The target is the bacterial mercuric resistance operon regulatory protein.

Target sequence: MNNLTIGQAAELAGVGVETIRFYERQGLIEQPPKPPEGFRVYPAETIRKIRFIRRAKQIGFTLKEIRELLGFYFDTGISCADVRERAMVKIADMEARIAALKRMKAALQTLVDECGNGDDSCPILESLADDD

Starting minibinder sequence: FDAFLEDALDVHADLIDDLGGVSPARAIEHGRRYIRIALDMDPVTFDLPPAEKQALEEEFLRRLRARQ

Predicted complex (target, then binder):
């Protein structure tokens, strides 16, 4: 694997160099040692961890959850049952959020359906304003 | 938060060294990005209103400019 600087690792992982430094400070990845001459070299495993963290954030995992997932995936002794259990908890959370969004969608649709006469007021805006 | 800001300044200095040194303007830009990430992504310590996060960012940048 190529000898990658922090700038090159950031480019390959699709994040900024500041993000890599933050992950290092938070202990999510190991900072490579400073060589006597030149720049730190980022191994392929570290770049895979950075990509993993980026993708998990895009899905909606918190940093606390991501640290747990990194332990399951990259450390010895990983169990598919542990990963499955964590994924099932996240799916249940997502289902709760979907149900809440469906309720909000239905409420807004009702207001939209009521908005169709030619009067001067807007039921959508009045609904947002009325509970003060 | 003094200890957090000083730690962030030390982390930033190490990043600039790893980049081989950069212009003062670029160093400030990298610092701004780093402190925003740190304030936005540590929800236990920095569950703060946006105005207070902005005040911490401004203080970080003031200290960073003073080190230049």
């Amino acid at each position: 694997m190529n000898n990658l600087t922090i700038g090159q690792a950031a480019e390959l992982a699709g994040v900024g160099v500041e993000t890599i430094r933050f992950y290092e400070r938070q202990g999510l990845i190991e900072q490579p040692p400073k060589p006597p001459e030149g720049f730190r070299v980022y191994p392929a495993e570290t770049i895979r961890k950075i990509r993993f963290i980026r993708r998990a954030k895009q899905i909606g995992f918190t940093l606390k959850e991501i640290r747990e997932l990194l332990g399951f995936y990259f450390d010895t002794g990983i169990s598919c049952a542990d990963v499955r259990e964590r994924a099932m908890v996240k799916i249940a959370d997502m289902e709760a959020r979907i149900a809440a969004l469906k309720r909000m969608k239905a409420a807004l649709q009702t207001l939209v359906d009521e908005c169709g006469n030619g009067d001067d007021s807007c039921p959508i805006l009045e609904s947002l304003a009325d509970d003060d | 938060f003094d200890a957090f800001l000083e730690d962030a300044l030390d982390v930033h200095a190490d990043l600039i060294d790893d980049l081989g040194g950069v212009s003062p303007a670029r160093a400030i830009e990298h610092g701004r990005r780093y402190i925003r990430i740190a304030l936005d992504m540590d929800p236990v310590t920095f569950d703060l209103p946006p105005a207070e996060k902005q005040a911490l960012e401004e203080e970080f940048l003031r200290r960073l400019r003073a080190r230049q």

All structures and binding effects described here are computed, not measured.

## Round 1: Leu15Val

Compared with the starting design, our first template, the binder carrying Leu15Val shows a loss of predicted affinity. Leu15, in the binder's first helix, rests against the target's Ile6, Val17, Glu18 and Arg21. The variant cannot be placed reliably on the target, perhaps because valine is too short to fill that patch.

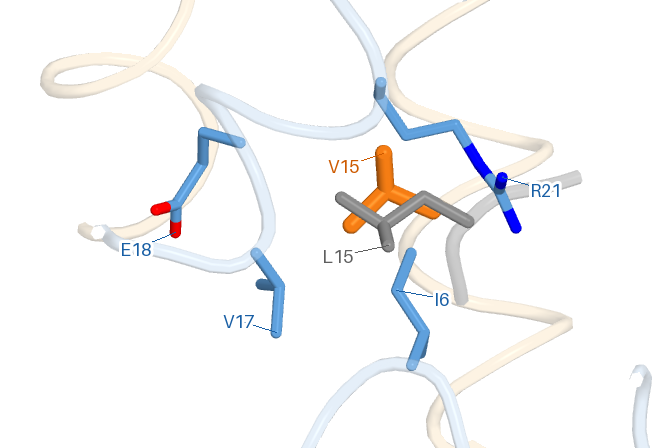
Leu15Val, with the old side chain in gray, the new one in orange and the target's Ile6, Val17, Glu18 and Arg21 in blue. Dashes in these pictures mark polar contacts in a single prediction; the text counts only contacts that most of the models share.

## Round 2: Asp7Ala

With the edit Asp7Ala, the binder is expected to bind much less strongly. Asp7, also in the first helix, forms a salt bridge with the target's Arg25. Alanine has no charge to offer, and no convincing complex emerges, which suggests that this pairing is an anchor.

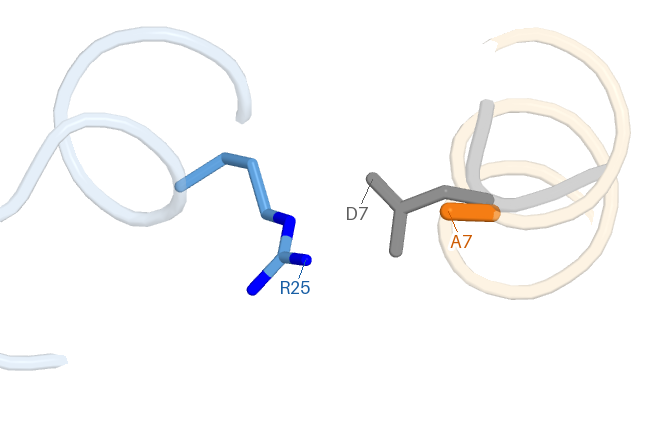
Asp7Ala, overlaid on the template's pose, beside the target's Arg25.

## Round 3: Asp18Gln

I'd call Asp18Gln a loser for predicted binding. From the first helix, Asp18 makes salt bridges to the target's Arg21, Lys34 and Arg40. Glutamine can form hydrogen bonds but cannot balance these positive charges, which may be why the binder's placement becomes uncertain.

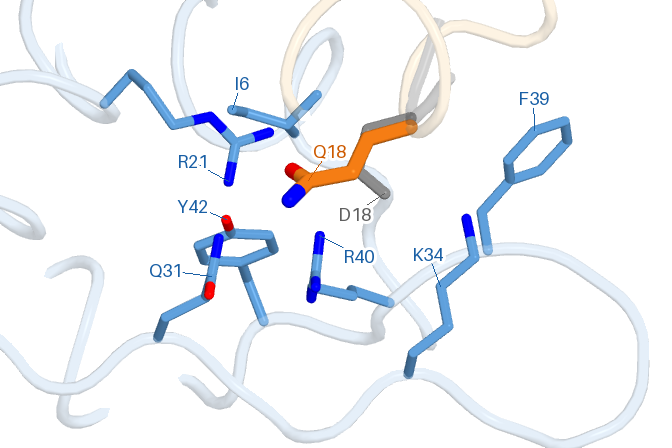
Asp18Gln on the template's pose, with target residues including Arg21, Lys34 and Arg40.

## Round 4: Asp18Trp

Basically, Asp18Trp pushes modelled binding sharply downward. Tryptophan also removes the charge facing the target's basic cluster, and no dependable complex results. Its bulk may add a further penalty where aspartate fits against the target's Arg40.

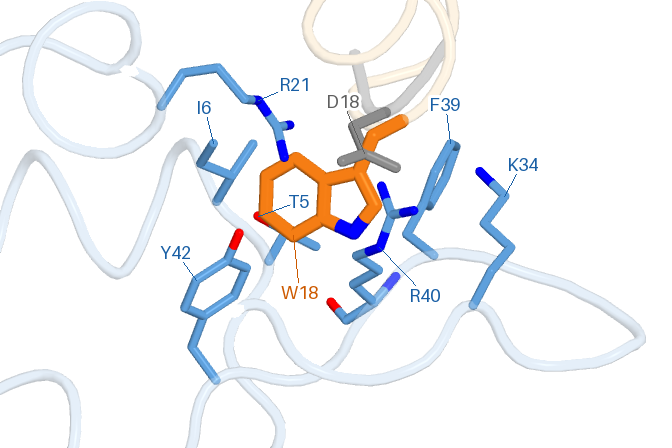
Asp18Trp on the template's pose, with target residues including Arg21, Lys34, Phe39 and Arg40.

## Round 5: Arg33Leu

Relative to the template, the Arg33Leu binder shows a large loss of predicted affinity. Arg33, in the second helix, lies against the target's Glu18 and forms a salt bridge with it. Leucine keeps some hydrocarbon but lacks the reach and positive charge, a likely reason the variant finds no clear position.

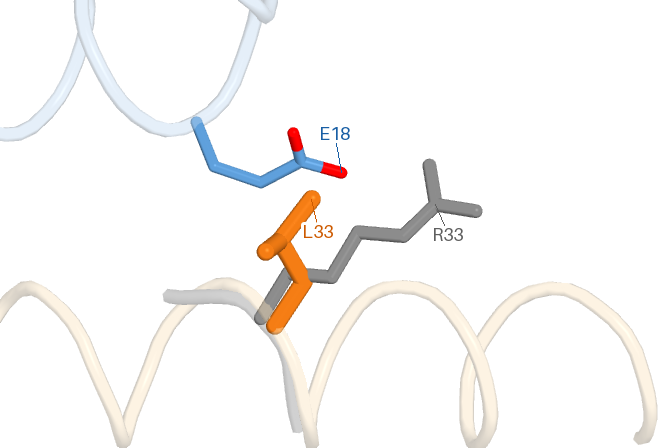
Arg33Leu, overlaid on the template's pose, near the target's Glu18.

## Round 6: Ala27Glu

If the template receives Ala27Glu, it is predicted to bind more strongly. Neither side chain at this second-helix position touches the target consistently. Elsewhere, binder Asp42 gains a hydrogen bond to target Gln26, while binder His30 stops packing against target Glu18. These shifts do not clearly explain the gain. The variant becomes the template.

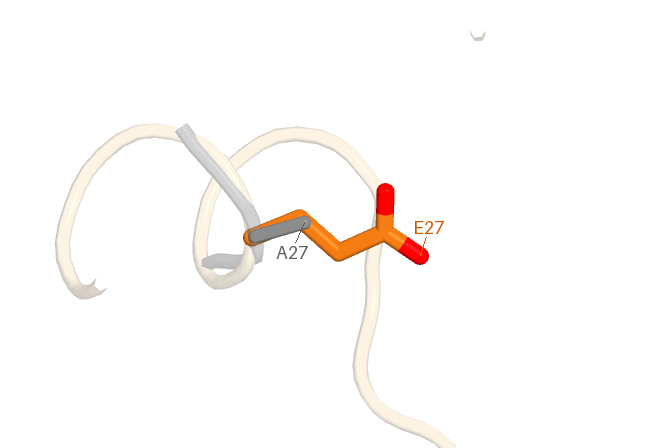
Ala27Glu, with no target residue near enough to show.

## Round 7: Asp14Tyr

I'd rate Asp14Tyr a heavy loser for computed binding. Asp14, in the first helix, forms salt bridges with the target's Arg21 and Arg40 and a hydrogen bond with its Gln31. A large neutral ring probably cannot sustain this network, and the variant has no trustworthy placement.

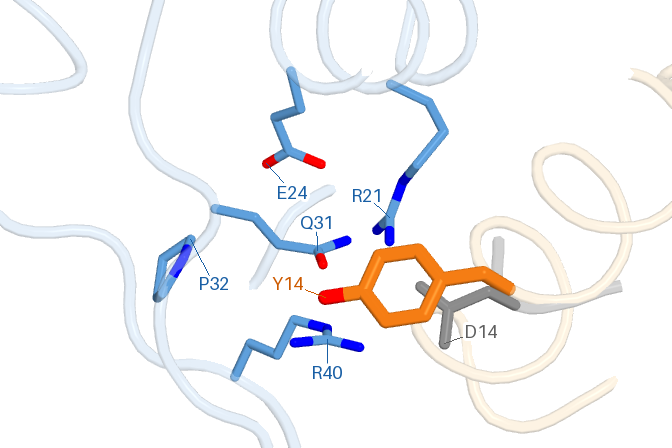
Asp14Tyr on the template's pose, with target residues including Arg21, Gln31 and Arg40.

## Round 8: Asp17Gln

Asp17Gln leaves predicted binding about where it is. The salt bridge from this first-helix position to the target's Lys34 becomes a hydrogen bond, and binder Leu19 picks up contact with target Val17. The charge here seems dispensable, but without a gain the template keeps Asp17.

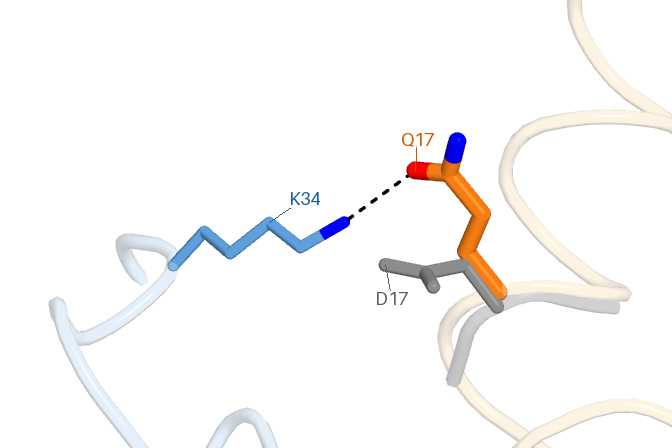
Asp17Gln beside the target's Lys34.

## Round 9: Met41Glu

Against the template, the binder carrying Met41Glu shows a gain in predicted affinity. Met41, in the second helix, touches the target's Phe22 and Lys57. Glutamate keeps the contact with the ring and forms a salt bridge with the lysine, the likely source of the benefit. The edit joins Ala27Glu in the template.

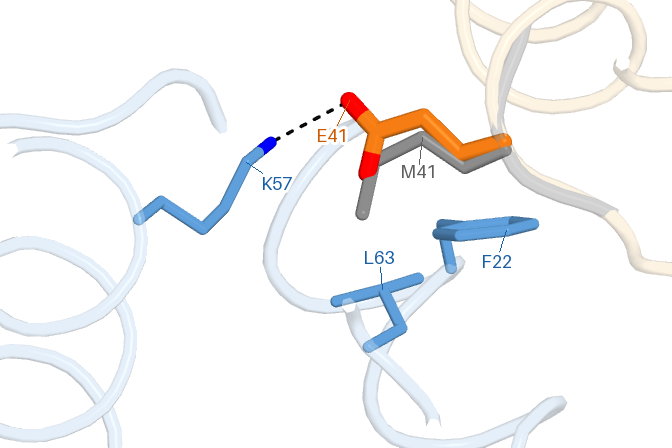
Met41Glu with the target's Phe22, Lys57 and Leu63.

## Round 10: Leu15Phe

Given Leu15Phe, the binder is expected to hold the target far more weakly. In this template, Leu15 sits against the target's Val17, Glu18 and Arg21. Phenylalanine trades the target's Glu18 for its Ile6, and binder Val11 loses contact with target Arg21. The ring may be too bulky to let the helix sit properly.

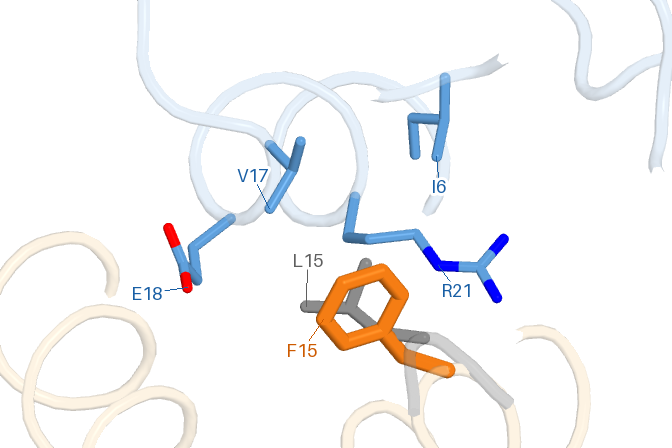
Leu15Phe among the target's Ile6, Val17, Glu18 and Arg21.

## Round 11: Glu41Lys

I'd call Glu41Lys a major setback for predicted binding. Glutamate's contact with target Phe22 and its salt bridge to target Lys57 both disappear, and the binder docks differently, with the new lysine making no lasting contact. Repulsion between the two lysines is a plausible cause. Glu41 stays.

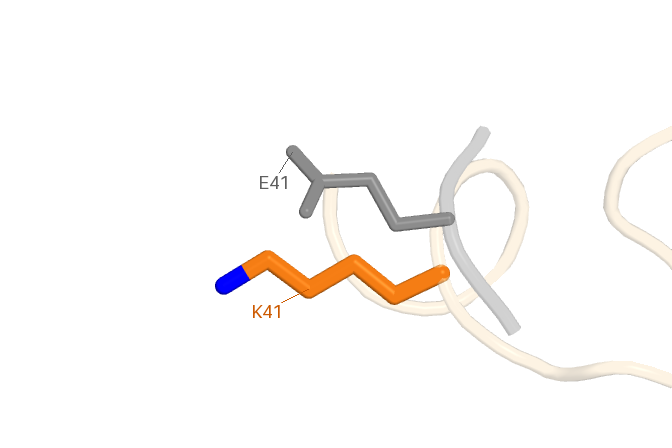
Glu41Lys, with the template overlaid on the new pose and no target residue close enough to draw.

## Round 12: Asp42Arg

Basically, Asp42Arg moves modelled binding neither up nor down. In this binder loop, arginine keeps aspartate's contact with target Phe22 but drops the hydrogen bond to target Gln26. Binder Tyr34 also loses touch with target Arg21. The hydrogen bond appears to matter little, and the template is unchanged.

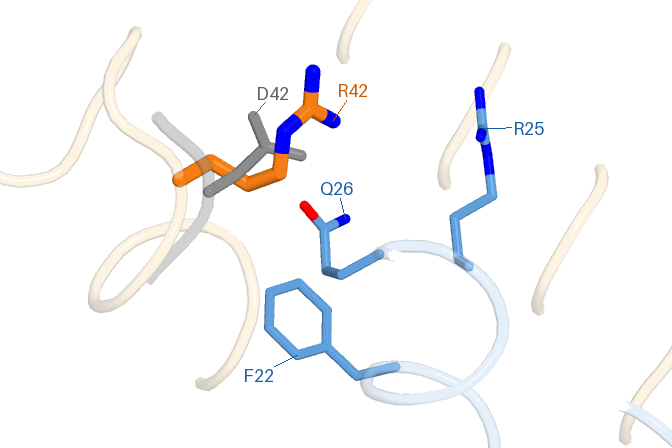
Asp42Arg with the target's Phe22, Arg25 and Gln26.

## Round 13: Leu15Glu

Next to the template, the Leu15Glu binder shows a steep drop in predicted affinity. Leucine's fit against the target's Val17, Glu18 and Arg21 gives way to an uncertain complex. Despite the nearby arginine, a carboxylate is probably costly to bury beside a valine and another acid.

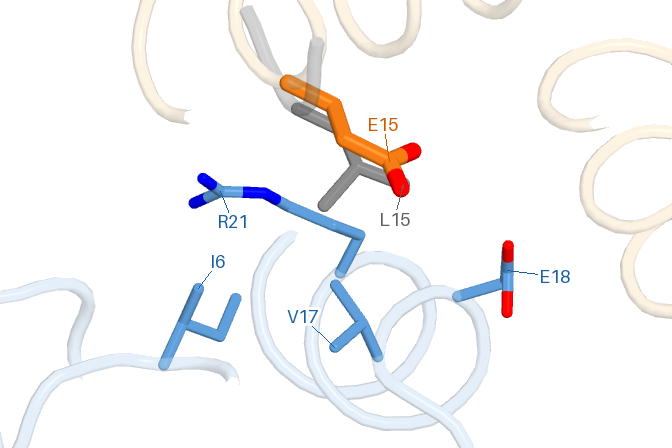
Leu15Glu with the target's Ile6, Val17, Glu18 and Arg21.

## Round 14: Asp14Gln

If edited by Asp14Gln, the binder is predicted to bind much less tightly. Glutamine could in principle keep a hydrogen bond to target Gln31, but not the salt bridges to target Arg21 and Arg40, and no reliable arrangement emerges. With both tyrosine and glutamine faring badly, the missing charge is the likeliest shared cause.

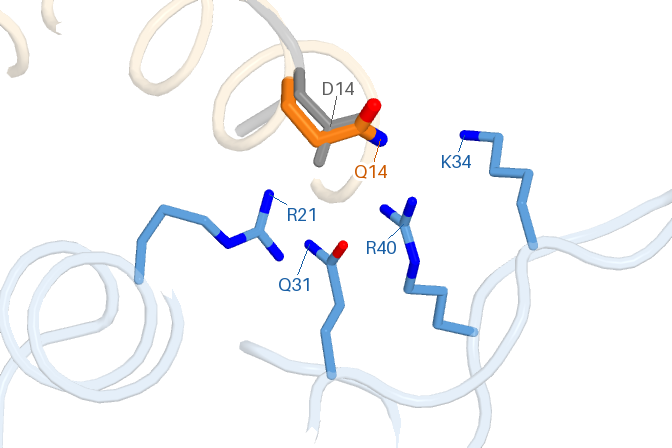
Asp14Gln on the template's pose, with the target's Arg21, Gln31, Lys34 and Arg40.

## Round 15: Leu15Arg

I'd judge Leu15Arg a big loser for computed binding. The binder shifts to another pose, where arginine replaces none of leucine's contacts and has no stable partner. Both charges have now done poorly here, pointing to a need for hydrophobic packing.

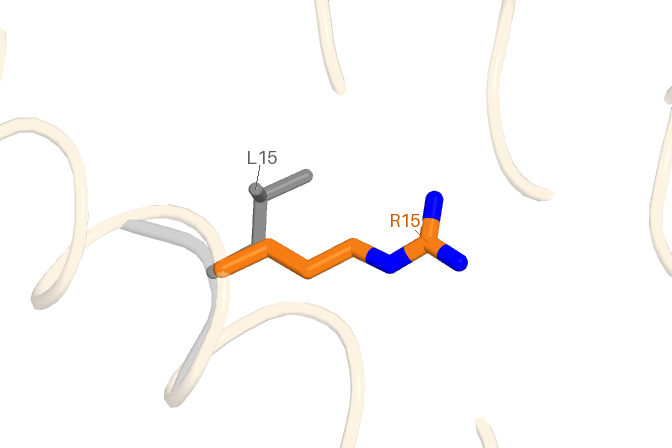
Leu15Arg, with the template overlaid on the new pose and no target residue within drawing range.

## Round 16: Leu15Val again

Repeated on the template carrying Ala27Glu and Met41Glu, Leu15Val pushes predicted binding far downward. Valine touches the target's Arg21 but misses its Val17 and Glu18, and binder Tyr34 loses contact with that same arginine. Being hydrophobic is apparently not enough without leucine's reach.

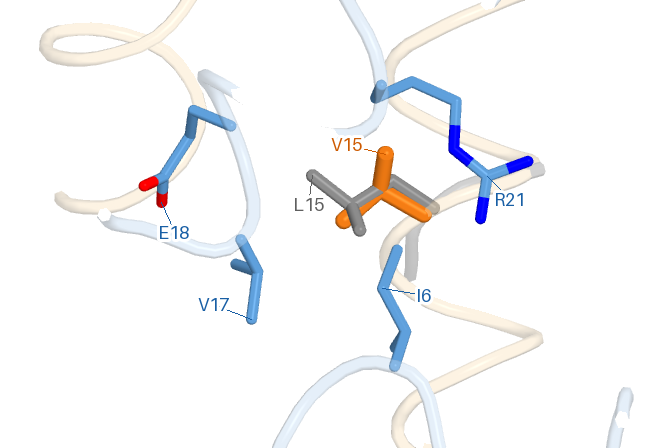
Leu15Val in the later template, with the target's Ile6, Val17, Glu18 and Arg21.

## Round 17: Asp17Glu

Compared with the template, the Asp17Glu binder shows essentially no change in predicted affinity. Glutamate preserves the salt bridge to the target's Lys34 and also leans against that residue. As with glutamine, the position seems tolerant of a longer polar side chain. Asp17 remains.

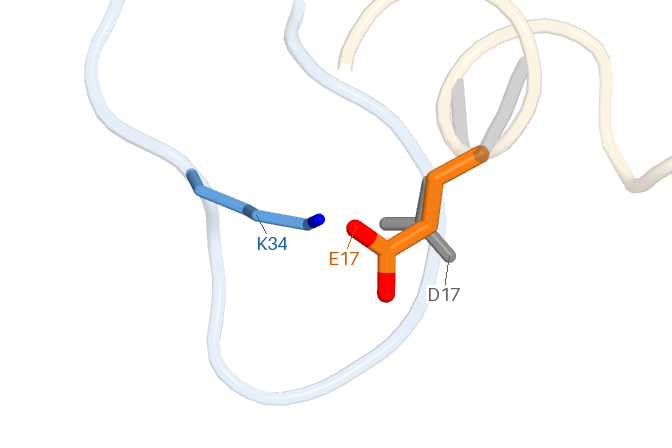
Asp17Glu beside the target's Lys34.

## Round 18: Val11Ala

With Val11Ala, the binder is expected to bind more strongly. At this first-helix position, valine and alanine both nestle against the target's Arg21 and Arg25, so the contacts alone do not explain the gain. Alanine may leave the arginines more room, and it generally suits a helix better. The edit is kept.

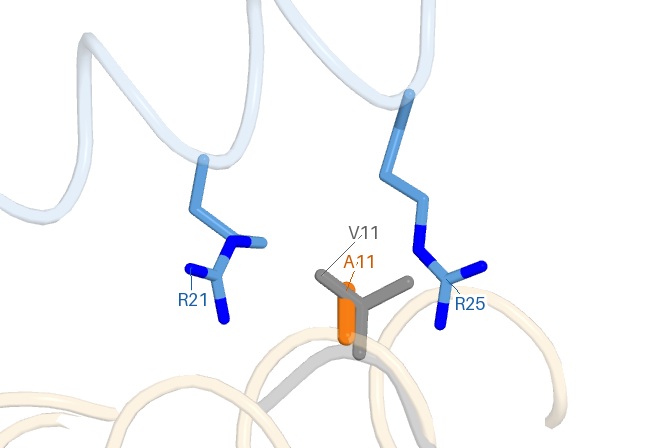
Val11Ala with the target's Arg21 and Arg25.

## What the target wants

The best design combines Val11Ala, Ala27Glu and Met41Glu, and is predicted to bind far better than the starting one, with a confidently modelled interface.

Final sequence: FDAFLEDALDAHADLIDDLGGVSPAREIEHGRRYIRIALDEDPVTFDLPPAEKQALEEEFLRRLRARQ

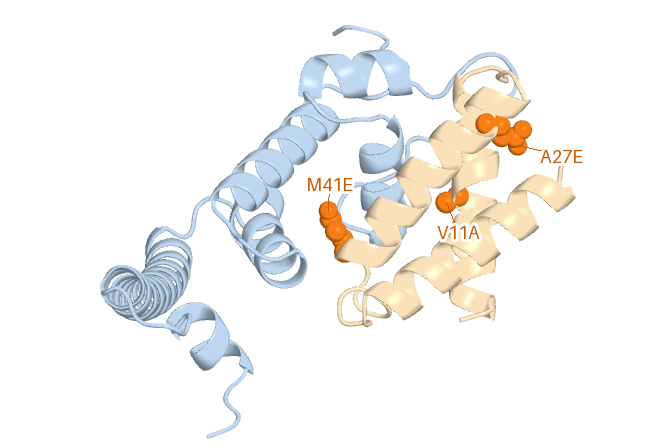
The final complex, with the target in pale blue, the binder in pale orange and the side chains from Val11Ala, Ala27Glu and Met41Glu as orange spheres.

The predictions favor an acidic first helix facing the target's basic residues: binder Asp7 against target Arg25, and binder Asp14 and Asp18 against target Arg21 and Arg40, with Asp18 also reaching target Lys34. Between these acids, they prefer alanine to valine at binder position 11, and leucine to every alternative tried at 15.

On the second helix, they favor binder Arg33 opposite target Glu18 and binder Glu41 opposite target Lys57. The binder's Tyr34, Ile37 and Ala38 surround the target's Phe22, though no edit tests them. Binder Glu27 helps for unclear reasons, while positions 17 and 42 tolerate the changes tried.

The predictions argue against neutralizing binder positions 7, 14, 18 or 33, placing a positive charge at 41, or making position 15 shorter, bulkier or charged.